Biochemist: The site on this target, a Cupin type-2 domain-containing protein, is mostly loops, where charged side chains lie among aromatic and aliphatic ones. How does an antibody cover the greasy parts while satisfying the polar groups that it takes away from water?

The target sequence is: MSQMTALRKVKNLKQEFDLIKEVWSPKVITQTNEYKIIILLADGDFIWHTHKDEDKVFMVIEGELRIDFKDDHVIIKQGEFFVVPKGEESKPSSKELTKLLLIEPIVTNSGQ

The starting antibody Fv is: VH: QITLKESGPTLVKPTQTLTLTCTVSGFSLSYYAIHWIRQPPGKALEWLGVIYIKGEKDYNAAFMSRLTITKDNSKNQVVLTMNNMDPVDTATYYCARTYGGGYGFVYWGQGTLVTVSS VL: DIQMTQSPSSLSASVGDRVTITCKASQDISNKLAWYQQKPGKAPKLLIYDAILLDTGVPDRFSGSGYGTDFTFTISSLQPEDIATYFCQQDSNYPWTFGQGTKLEIK

Folding the sequences together gives this model.
Amino acid sequence: MSQMTALRKVKNLKQEFDLIKEVWSPKVITQTNEYKIIILLADGDFIWHTHKDEDKVFMVIEGELRIDFKDDHVIIKQGEFFVVPKGEESKPSSKELTKLLLIEPIVTNSGQ
Amino acid sequence: QITLKESGPTLVKPTQTLTLTCTVSGFSLSYYAIHWIRQPPGKALEWLGVIYIKGEKDYNAAFMSRLTITKDNSKNQVVLTMNNMDPVDTATYYCARTYGGGYGFVYWGQGTLVTVSS
Amino acid sequence: DIQMTQSPSSLSASVGDRVTITCKASQDISNKLAWYQQKPGKAPKLLIYDAILLDTGVPDRFSGSGYGTDFTFTISSLQPEDIATYFCQQDSNYPWTFGQGTKLEIK
Repeated sequence: MSQMTALRKVKNLKQEFDLIKEVWSPKVITQTNEYKIIILLADGDFIWHTHKDEDKVFMVIEGELRIDFKDDHVIIKQGEFFVVPKGEESKPSSKELTKLLLIEPIVTNSGQ
Repeated sequence: QITLKESGPTLVKPTQTLTLTCTVSGFSLSYYAIHWIRQPPGKALEWLGVIYIKGEKDYNAAFMSRLTITKDNSKNQVVLTMNNMDPVDTATYYCARTYGGGYGFVYWGQGTLVTVSS
Repeated sequence: DIQMTQSPSSLSASVGDRVTITCKASQDISNKLAWYQQKPGKAPKLLIYDAILLDTGVPDRFSGSGYGTDFTFTISSLQPEDIATYFCQQDSNYPWTFGQGTKLEIK
């Protein structure tokens, strides 16, 4: 078996979600030269936070996500996605266990 | 209402095994990791370890030879076992939870003082 | 292990004073620092996470700053209810480690 075979592996989201150690703990499941594909389990309230350098795509695979901003909110249902702009303070939350797929650029010069 | 509560013996003799139970409410152990932290009287807090949703653990190397953390999700319980107790292990023991993956310990139990003496 | 060194170990100030406490990490922890308040006989209460962000419901007289190894916690105008021990904690690397605390008293 070569390293090329391991790198060209189909990812199964159900299997990848089963490996997550706790909610609100992001797991990079693959990346390209330019983007990370991340999965996350959500339940309850997360923290207010800001992504300074990158937009972040939130896609709901299962469940429903609320994202609060200072003056508004959005509700993202299963099969929907939303882009949180860089520099916006936001607080994600859910009323039930929610499976998320995130897409964000690789920031090679940040202290991420 | 998210709560954590430690229970178990308050007095243990040297060389004995300590067993403490953390009972949680208002959230599921299938979703959140639980940490154990202790505070010797008048001293800094010491992180002991964590048990994750699937039962994986990380232990502080200073304690790992005598420390075991287990859980029973159906009972909402996390159990700390520490072997070979010594008077220096006298401390208040806490279970605690973060928001998830870090960002500080937002939820703490009230703590239980365990005294180790002959 | 990452050592967290706080300064000062104790502090006495008057109501309305600005209070500053420092915390130094033995190696770079980026912004992975939390600040706690602990009153006698009580569990710690989270005040600040990620060095600068206030936890929900924490009054805005509390603030944090710093990045890397040197961190500062500030109470802009000390109130009587702020009598407590304050300490920092890093969550960059296991084992997560805590400062020894600063006991704050009001004159």

Structural biologist: We can approach that through substitutions, though all the structures and binding effects here come from computation, not measurement. H: and L: mark the antibody's heavy and light chains, and residues without a prefix belong to the target. Numbering runs sequentially along each chain.

Biochemist: The first trial puts valine in place of H:Gly102, a CDR-H3 residue with no steady target contact. Is it worth synthesizing for tighter binding?

Structural biologist: No, it is predicted to bind worse, and no reliable pose emerges. Branched valine may restrict the loop unfavorably in this setting. The starting design remains the current lead.

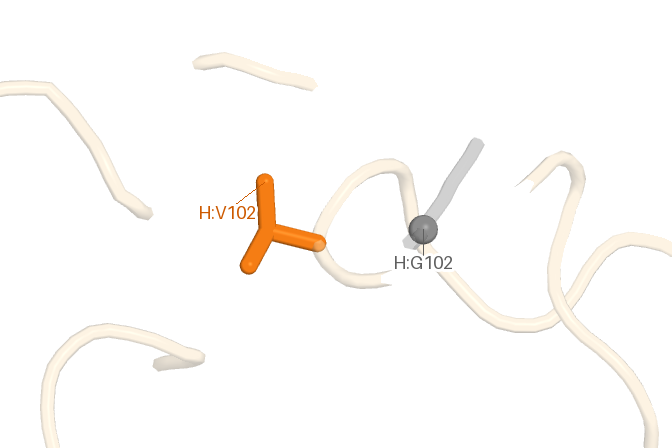
Valine in place of H:Gly102, with old side chains gray and new ones orange; target residues, blue in close-ups, are too distant to appear here. Throughout, dashed lines are the polar contacts of just the one model drawn; the text follows the consensus of the predictions, so the two can differ.

Biochemist: Next come tyrosine in place of H:Ile53 and phenylalanine in place of H:Tyr103. Do they leave binding unchanged?

Structural biologist: H:Ile53, in CDR-H2, lies against Lys21 and Glu22 and shares a backbone hydrogen bond with Lys21, while H:Tyr103, in CDR-H3, covers Phe46 and Ile47. Predicted binding goes down, so the pair is dropped. The pose is uncertain, and either the added bulk or the missing hydroxyl could be responsible.

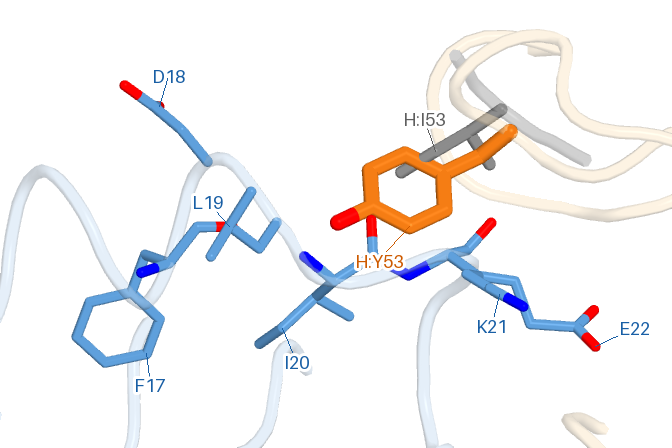
Tyrosine in place of H:Ile53, overlaid on the earlier pose near Asp18, Ile20, Lys21 and Glu22.

Biochemist: L:Leu53, in CDR-L2, only grazes Trp48. Should I expect tyrosine in its place to leave binding intact, or change it?

Structural biologist: Expect a change for the better, and this becomes the current lead. The tyrosine just brushes Thr50, so the contacts hardly explain the gain. A longer side chain with a polar tip may suit this edge of the site.

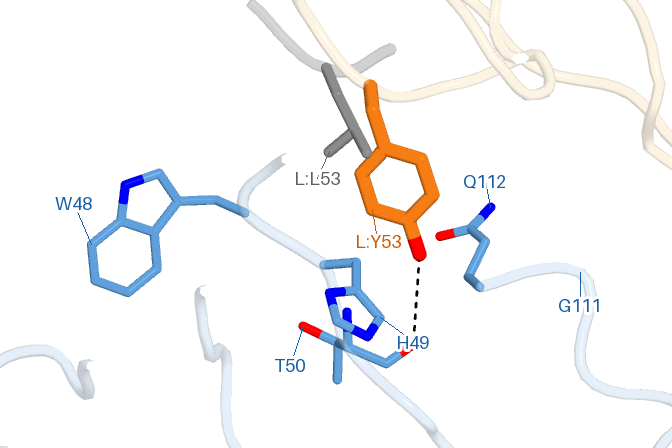
Tyrosine in place of L:Leu53, near Trp48, His49 and Thr50.

Biochemist: Take leucine in place of H:Ile53, beside Lys21 and Glu22, with serine in place of H:Tyr103, over Phe46 and Ile47. Does binding improve on the current lead?

Structural biologist: No, predicted binding declines sharply, with no dependable pose. Serine cannot supply a ring's hydrophobic surface, and leucine branches differently from isoleucine, but their effects cannot be separated.

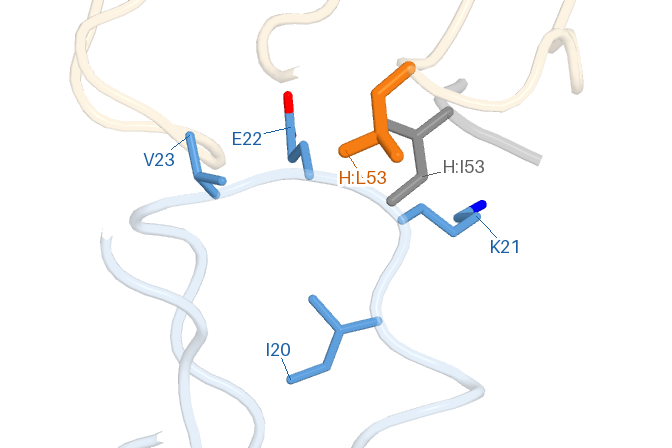
Leucine in place of H:Ile53, with Ile20, Lys21, Glu22 and Val23.

Biochemist: In CDR-H3, H:Tyr99 rests on Ile47, and H:Gly100 skims the stretch from Glu22 to Ser25. Is threonine in place of H:Tyr99, with glutamate in place of H:Gly100, worth making?

Structural biologist: No, it is expected to bind far worse and cannot be placed with confidence. Plausibly, threonine gives up aromatic packing, while glutamate brings bulk and negative charge close to Glu22.

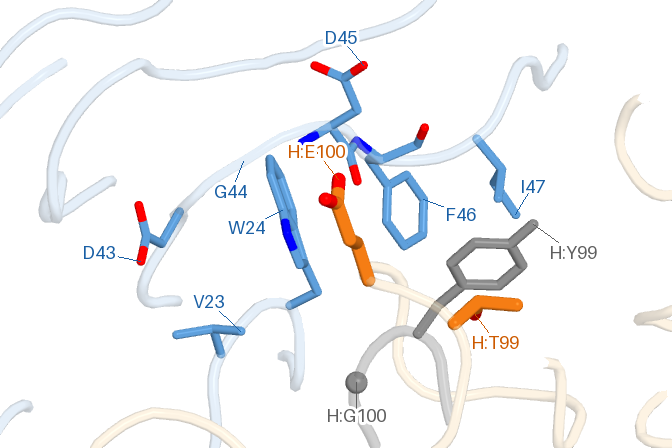
Threonine in place of H:Tyr99 and glutamate in place of H:Gly100, overlaid on the earlier pose near Val23, Trp24, Phe46 and Ile47.

Biochemist: Now valine in place of H:Gly102 comes with tyrosine in place of L:Asp55, in CDR-L2. Neither old residue touches the target consistently. Is binding unchanged?

Structural biologist: No, computed binding goes up, and both substitutions join the current lead. The valine meets Pro26 and the tyrosine covers Ile47. H:Tyr32 also gains a hydrogen bond to Trp24, and H:Tyr99 reaches Trp24 and Phe46. A ring probably suits hydrophobic Ile47 better than a carboxylate does. Valine alone fares worse in the starting design, so either its effect depends on context or the tyrosine outweighs it.

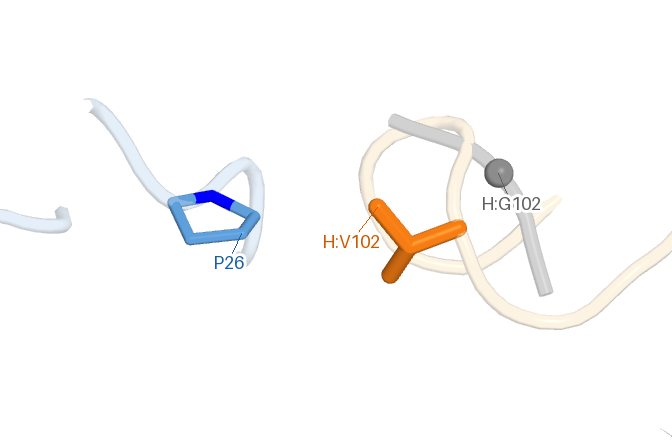
Valine in place of H:Gly102 beside Pro26, with the old binder overlaid on the new pose.

Biochemist: H:Gly104, in CDR-H3, has no regular partner on the target. Would isoleucine in its place preserve binding or change it?

Structural biologist: The prediction is a change for the worse. Isoleucine scarcely reaches Ile47, and the pose shifts. H:Gly101 gains backbone hydrogen bonds to Val23 and Trp24, and H:Tyr52 meets Glu22, but H:Tyr32 loses Trp24 and H:Ala33 loses its backbone bond to Glu22. The new contacts apparently do not repay those losses.

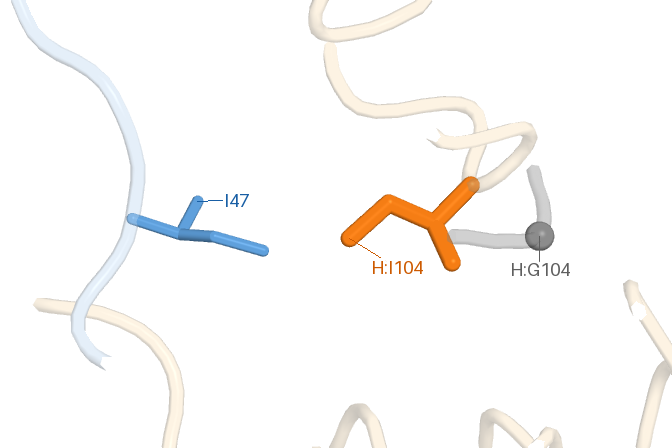
Isoleucine in place of H:Gly104, near Ile47.

Biochemist: Does leucine in place of H:Gly101, with asparagine in place of L:Tyr53, improve on the current lead?

Structural biologist: In that lead, H:Gly101 lightly touches Glu22, and L:Tyr53 now lies along Lys52 and hydrogen-bonds to its backbone. Predicted binding declines steeply, leaving no trustworthy pose. Leucine may crowd CDR-H3, and asparagine may be too short to replace the ring.

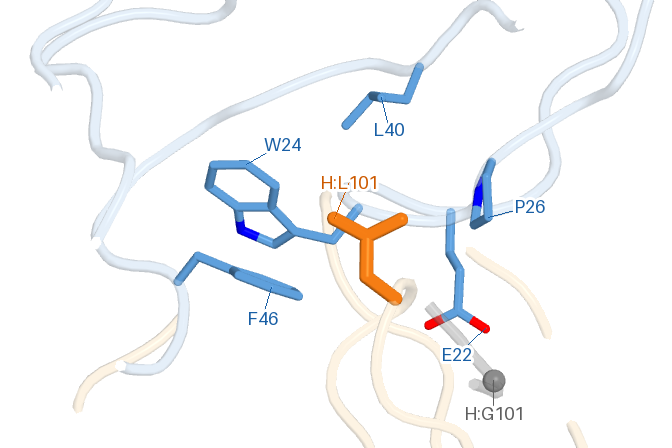
Leucine in place of H:Gly101, overlaid on the earlier pose near Glu22, Trp24, Pro26 and Phe46.

Biochemist: H:Tyr52 and H:Ile53 both press against Lys21. Is tryptophan in place of H:Tyr52, with leucine in place of H:Ile53, worth synthesizing?

Structural biologist: No, its modelled binding is far worse, and its placement is unresolved. Both substitutions look conservative, which suggests that this part of CDR-H2 needs a particular shape as well as hydrophobicity.

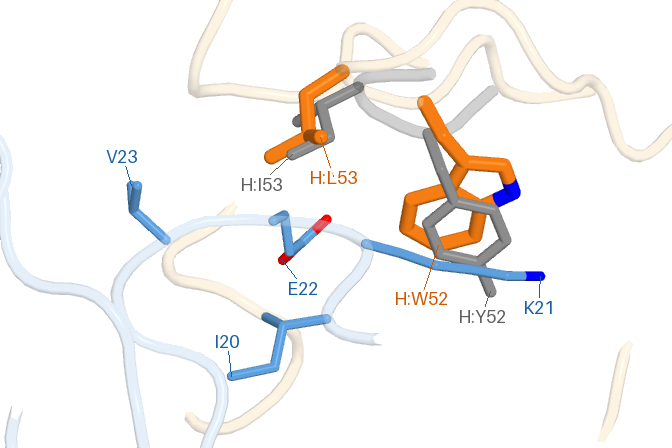
Tryptophan in place of H:Tyr52 and leucine in place of H:Ile53, with Ile20, Lys21, Glu22 and Val23.

Biochemist: H:Gly55, in CDR-H2, makes no lasting contact, and L:Ile52, in CDR-L2, just brushes Gly111. Do asparagine in place of H:Gly55 and serine in place of L:Ile52 leave binding unchanged?

Structural biologist: No, predicted binding rises, and both enter the current lead. The serine hydrogen-bonds to Lys52, while the asparagine finds no steady partner. A small hydroxyl plausibly suits a lysine neighbor better than a hydrocarbon does, although this trial isolates neither substitution.

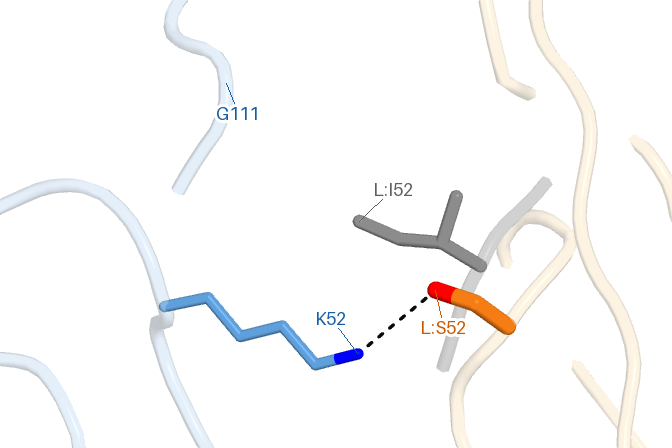
Serine in place of L:Ile52, with Lys52 and Gly111.

Biochemist: In CDR-H3, H:Thr98 grazes Glu22 and H:Gly104 still lacks a partner. Should serine in place of H:Thr98, with isoleucine in place of H:Gly104, leave binding intact?

Structural biologist: Expect a change for the worse. Serine still grazes Glu22, and isoleucine only brushes Ile47. The pose shifts much as with isoleucine alone, losing the same bonds to Trp24 and Glu22, so isoleucine is the likely cause.

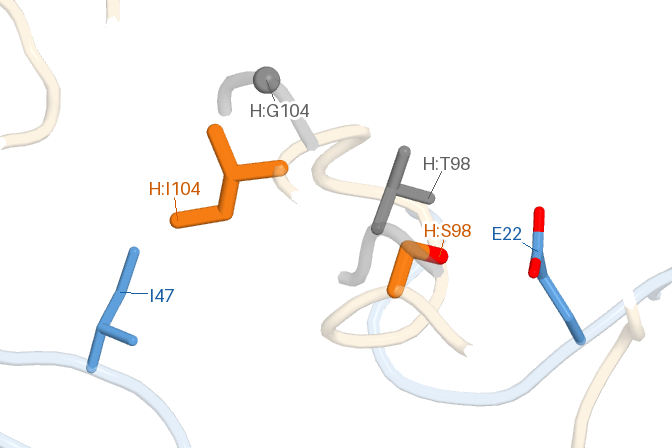
Serine in place of H:Thr98 and isoleucine in place of H:Gly104, with Glu22 and Ile47.

Biochemist: H:Tyr31, in CDR-H1, contacts Val23, Asp43 and Leu97, and its backbone hydrogen-bonds to that of Val23. Does valine in its place improve on the current lead?

Structural biologist: No, computed binding is on a par, and the lead keeps tyrosine. Valine retains the backbone bond and the packing with Val23, suggesting that the ring's reach to Asp43 and Leu97 adds little.

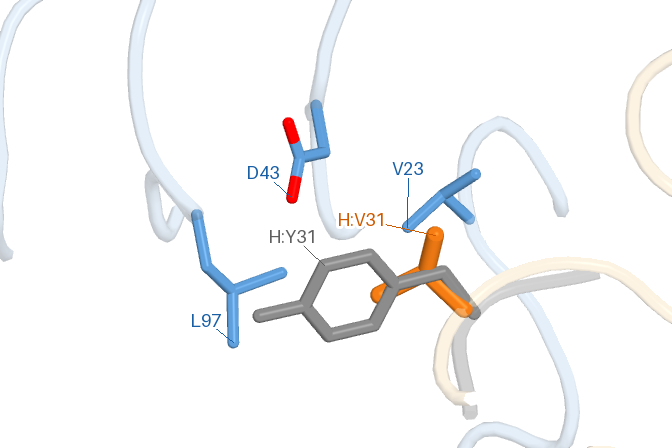
Valine in place of H:Tyr31, with Val23, Asp43 and Leu97.

Biochemist: What about glycine in place of H:Tyr52, which lies against Lys21? Is that worth making?

Structural biologist: No, it is predicted to bind far worse, without a settled pose. Here a single substitution accounts for the loss. The ring probably supports the hydrocarbon stretch of the lysine, and glycine may also loosen the loop.

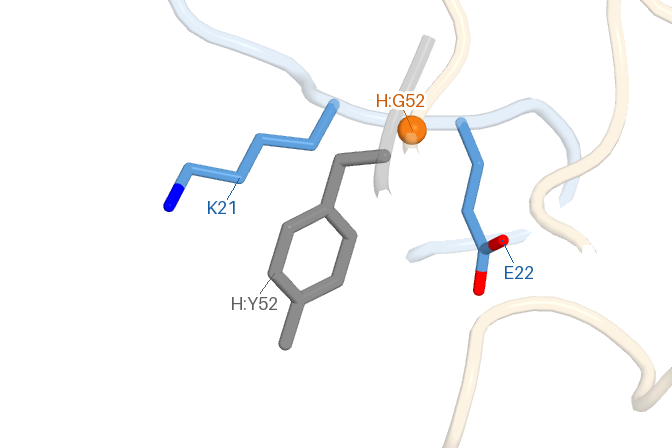
Glycine in place of H:Tyr52, with Lys21 and Glu22.

Biochemist: H:Ala33, in CDR-H1, sits against Glu22 and hydrogen-bonds to it through its own backbone. L:Trp96, in CDR-L3, has no stable target contact. Is binding unchanged with serine in place of H:Ala33 and leucine in place of L:Trp96?

Structural biologist: No, modelled binding falls a long way, and the pose is unclear. Serine could disturb the fit around Glu22, or losing tryptophan could undermine the antibody's own loop packing.

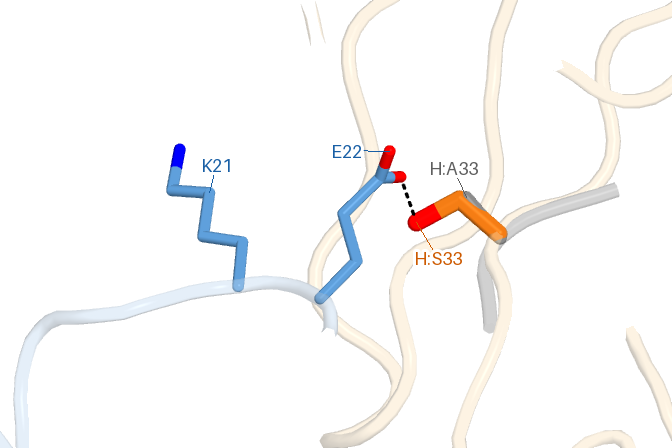
Serine in place of H:Ala33, with Lys21 and Glu22.

Biochemist: Consider isoleucine in place of H:Gly104 with proline in place of H:Val106, both CDR-H3 positions without steady contacts. Does binding stay intact or change?

Structural biologist: It is predicted to change for the worse. Proline finds no partner, isoleucine skims Ile47, and the shifted pose again costs H:Tyr32 and H:Ala33 their bonds to Trp24 and Glu22. That recurring pattern points to the isoleucine's bulk.

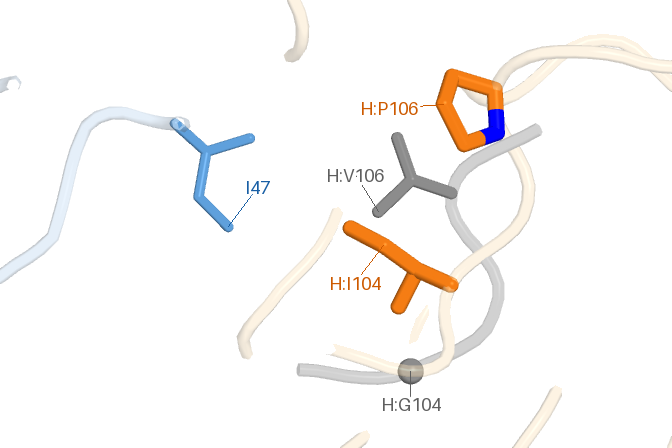
Isoleucine in place of H:Gly104 and proline in place of H:Val106, with Ile47.

Biochemist: H:Ile53 still meets Lys21 and Glu22, and the backbone of H:Gly100 now hydrogen-bonds to Ser25. Does tyrosine in place of H:Ile53, with alanine in place of H:Gly100, beat the current lead?

Structural biologist: No, predicted binding declines greatly, with no convincing pose. The ring may not fit, or even a methyl group may crowd the approach to Ser25.

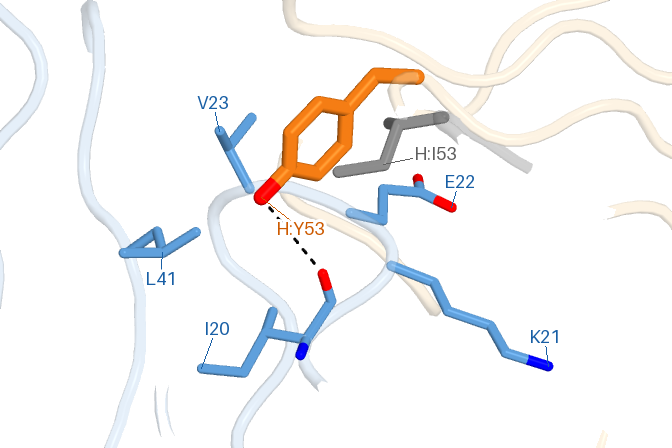
Tyrosine in place of H:Ile53, near Ile20, Lys21, Glu22 and Val23.

Biochemist: H:Lys54, in CDR-H2, hydrogen-bonds to the backbone of Asp18, and H:Tyr99 nestles against Trp24, Phe46 and Ile47. Is arginine in place of H:Lys54, with aspartate in place of H:Tyr99, worth synthesizing?

Structural biologist: No, expect far worse binding; the prediction gives no reliable arrangement. Putting a carboxylate into a hydrophobic cluster is a likely cost, though arginine could contribute too.

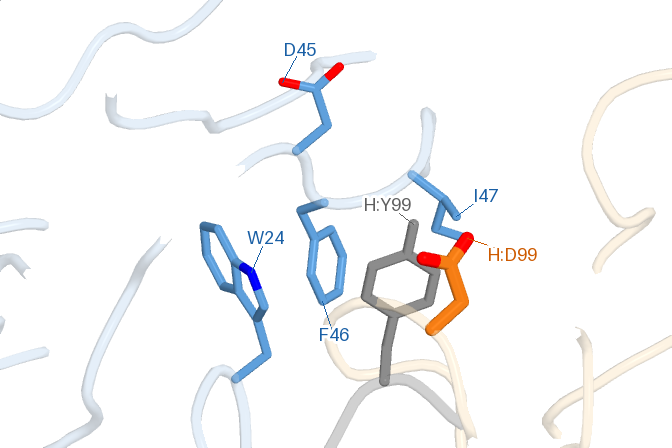
Aspartate in place of H:Tyr99, with Trp24, Asp45, Phe46 and Ile47.

Biochemist: Which design comes out best overall?

Structural biologist: The one with valine in place of H:Gly102, asparagine in place of H:Gly55, serine in place of L:Ile52, and tyrosines in place of L:Leu53 and L:Asp55. It is predicted to bind far better than the start, with moderate confidence in its interface.

Its sequence is: VH: QITLKESGPTLVKPTQTLTLTCTVSGFSLSYYAIHWIRQPPGKALEWLGVIYIKNEKDYNAAFMSRLTITKDNSKNQVVLTMNNMDPVDTATYYCARTYGGVYGFVYWGQGTLVTVSS VL: DIQMTQSPSSLSASVGDRVTITCKASQDISNKLAWYQQKPGKAPKLLIYDASYLYTGVPDRFSGSGYGTDFTFTISSLQPEDIATYFCQQDSNYPWTFGQGTKLEIK

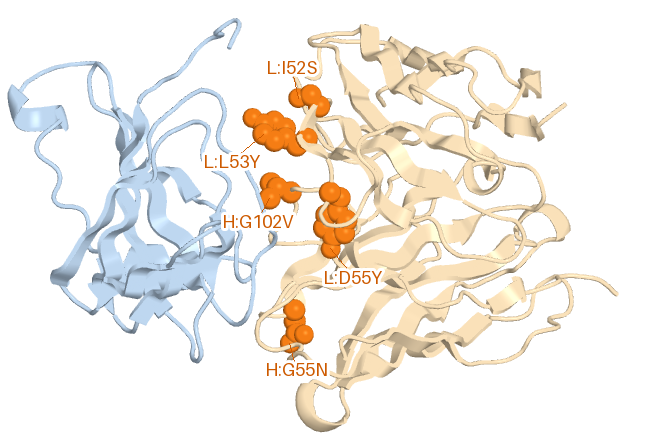
The whole final complex, with the target pale blue, the binder pale orange and the side chains that differ from the start as orange spheres.

Biochemist: So what does this target want from a binder?

Structural biologist: The predictions favor aromatic cover for its hydrophobic patch: H:Tyr99 on Trp24, Phe46 and Ile47, H:Tyr103 on Phe46 and Ile47, and L:Tyr49 and L:Tyr55 on Ile47. Along Lys21 to Trp24, they favor a ring at H:Tyr52, the branched shape of H:Ile53, and hydrogen bonds from H:Tyr32 and the backbone of small H:Ala33, while H:Tyr31 tolerates valine. Near Lys52, they favor the hydroxyl-bearing L:Ser52 and L:Tyr53.

They also favor keeping H:Gly100 and H:Gly101, whose backbones bond to the target. They weigh against isoleucine in place of H:Gly104, and against trading the rings of H:Tyr52, H:Tyr99 or H:Tyr103 for small or charged residues. Many of these preferences rest on paired substitutions or contacts alone, so the clearest cautions concern H:Tyr52 and H:Gly104.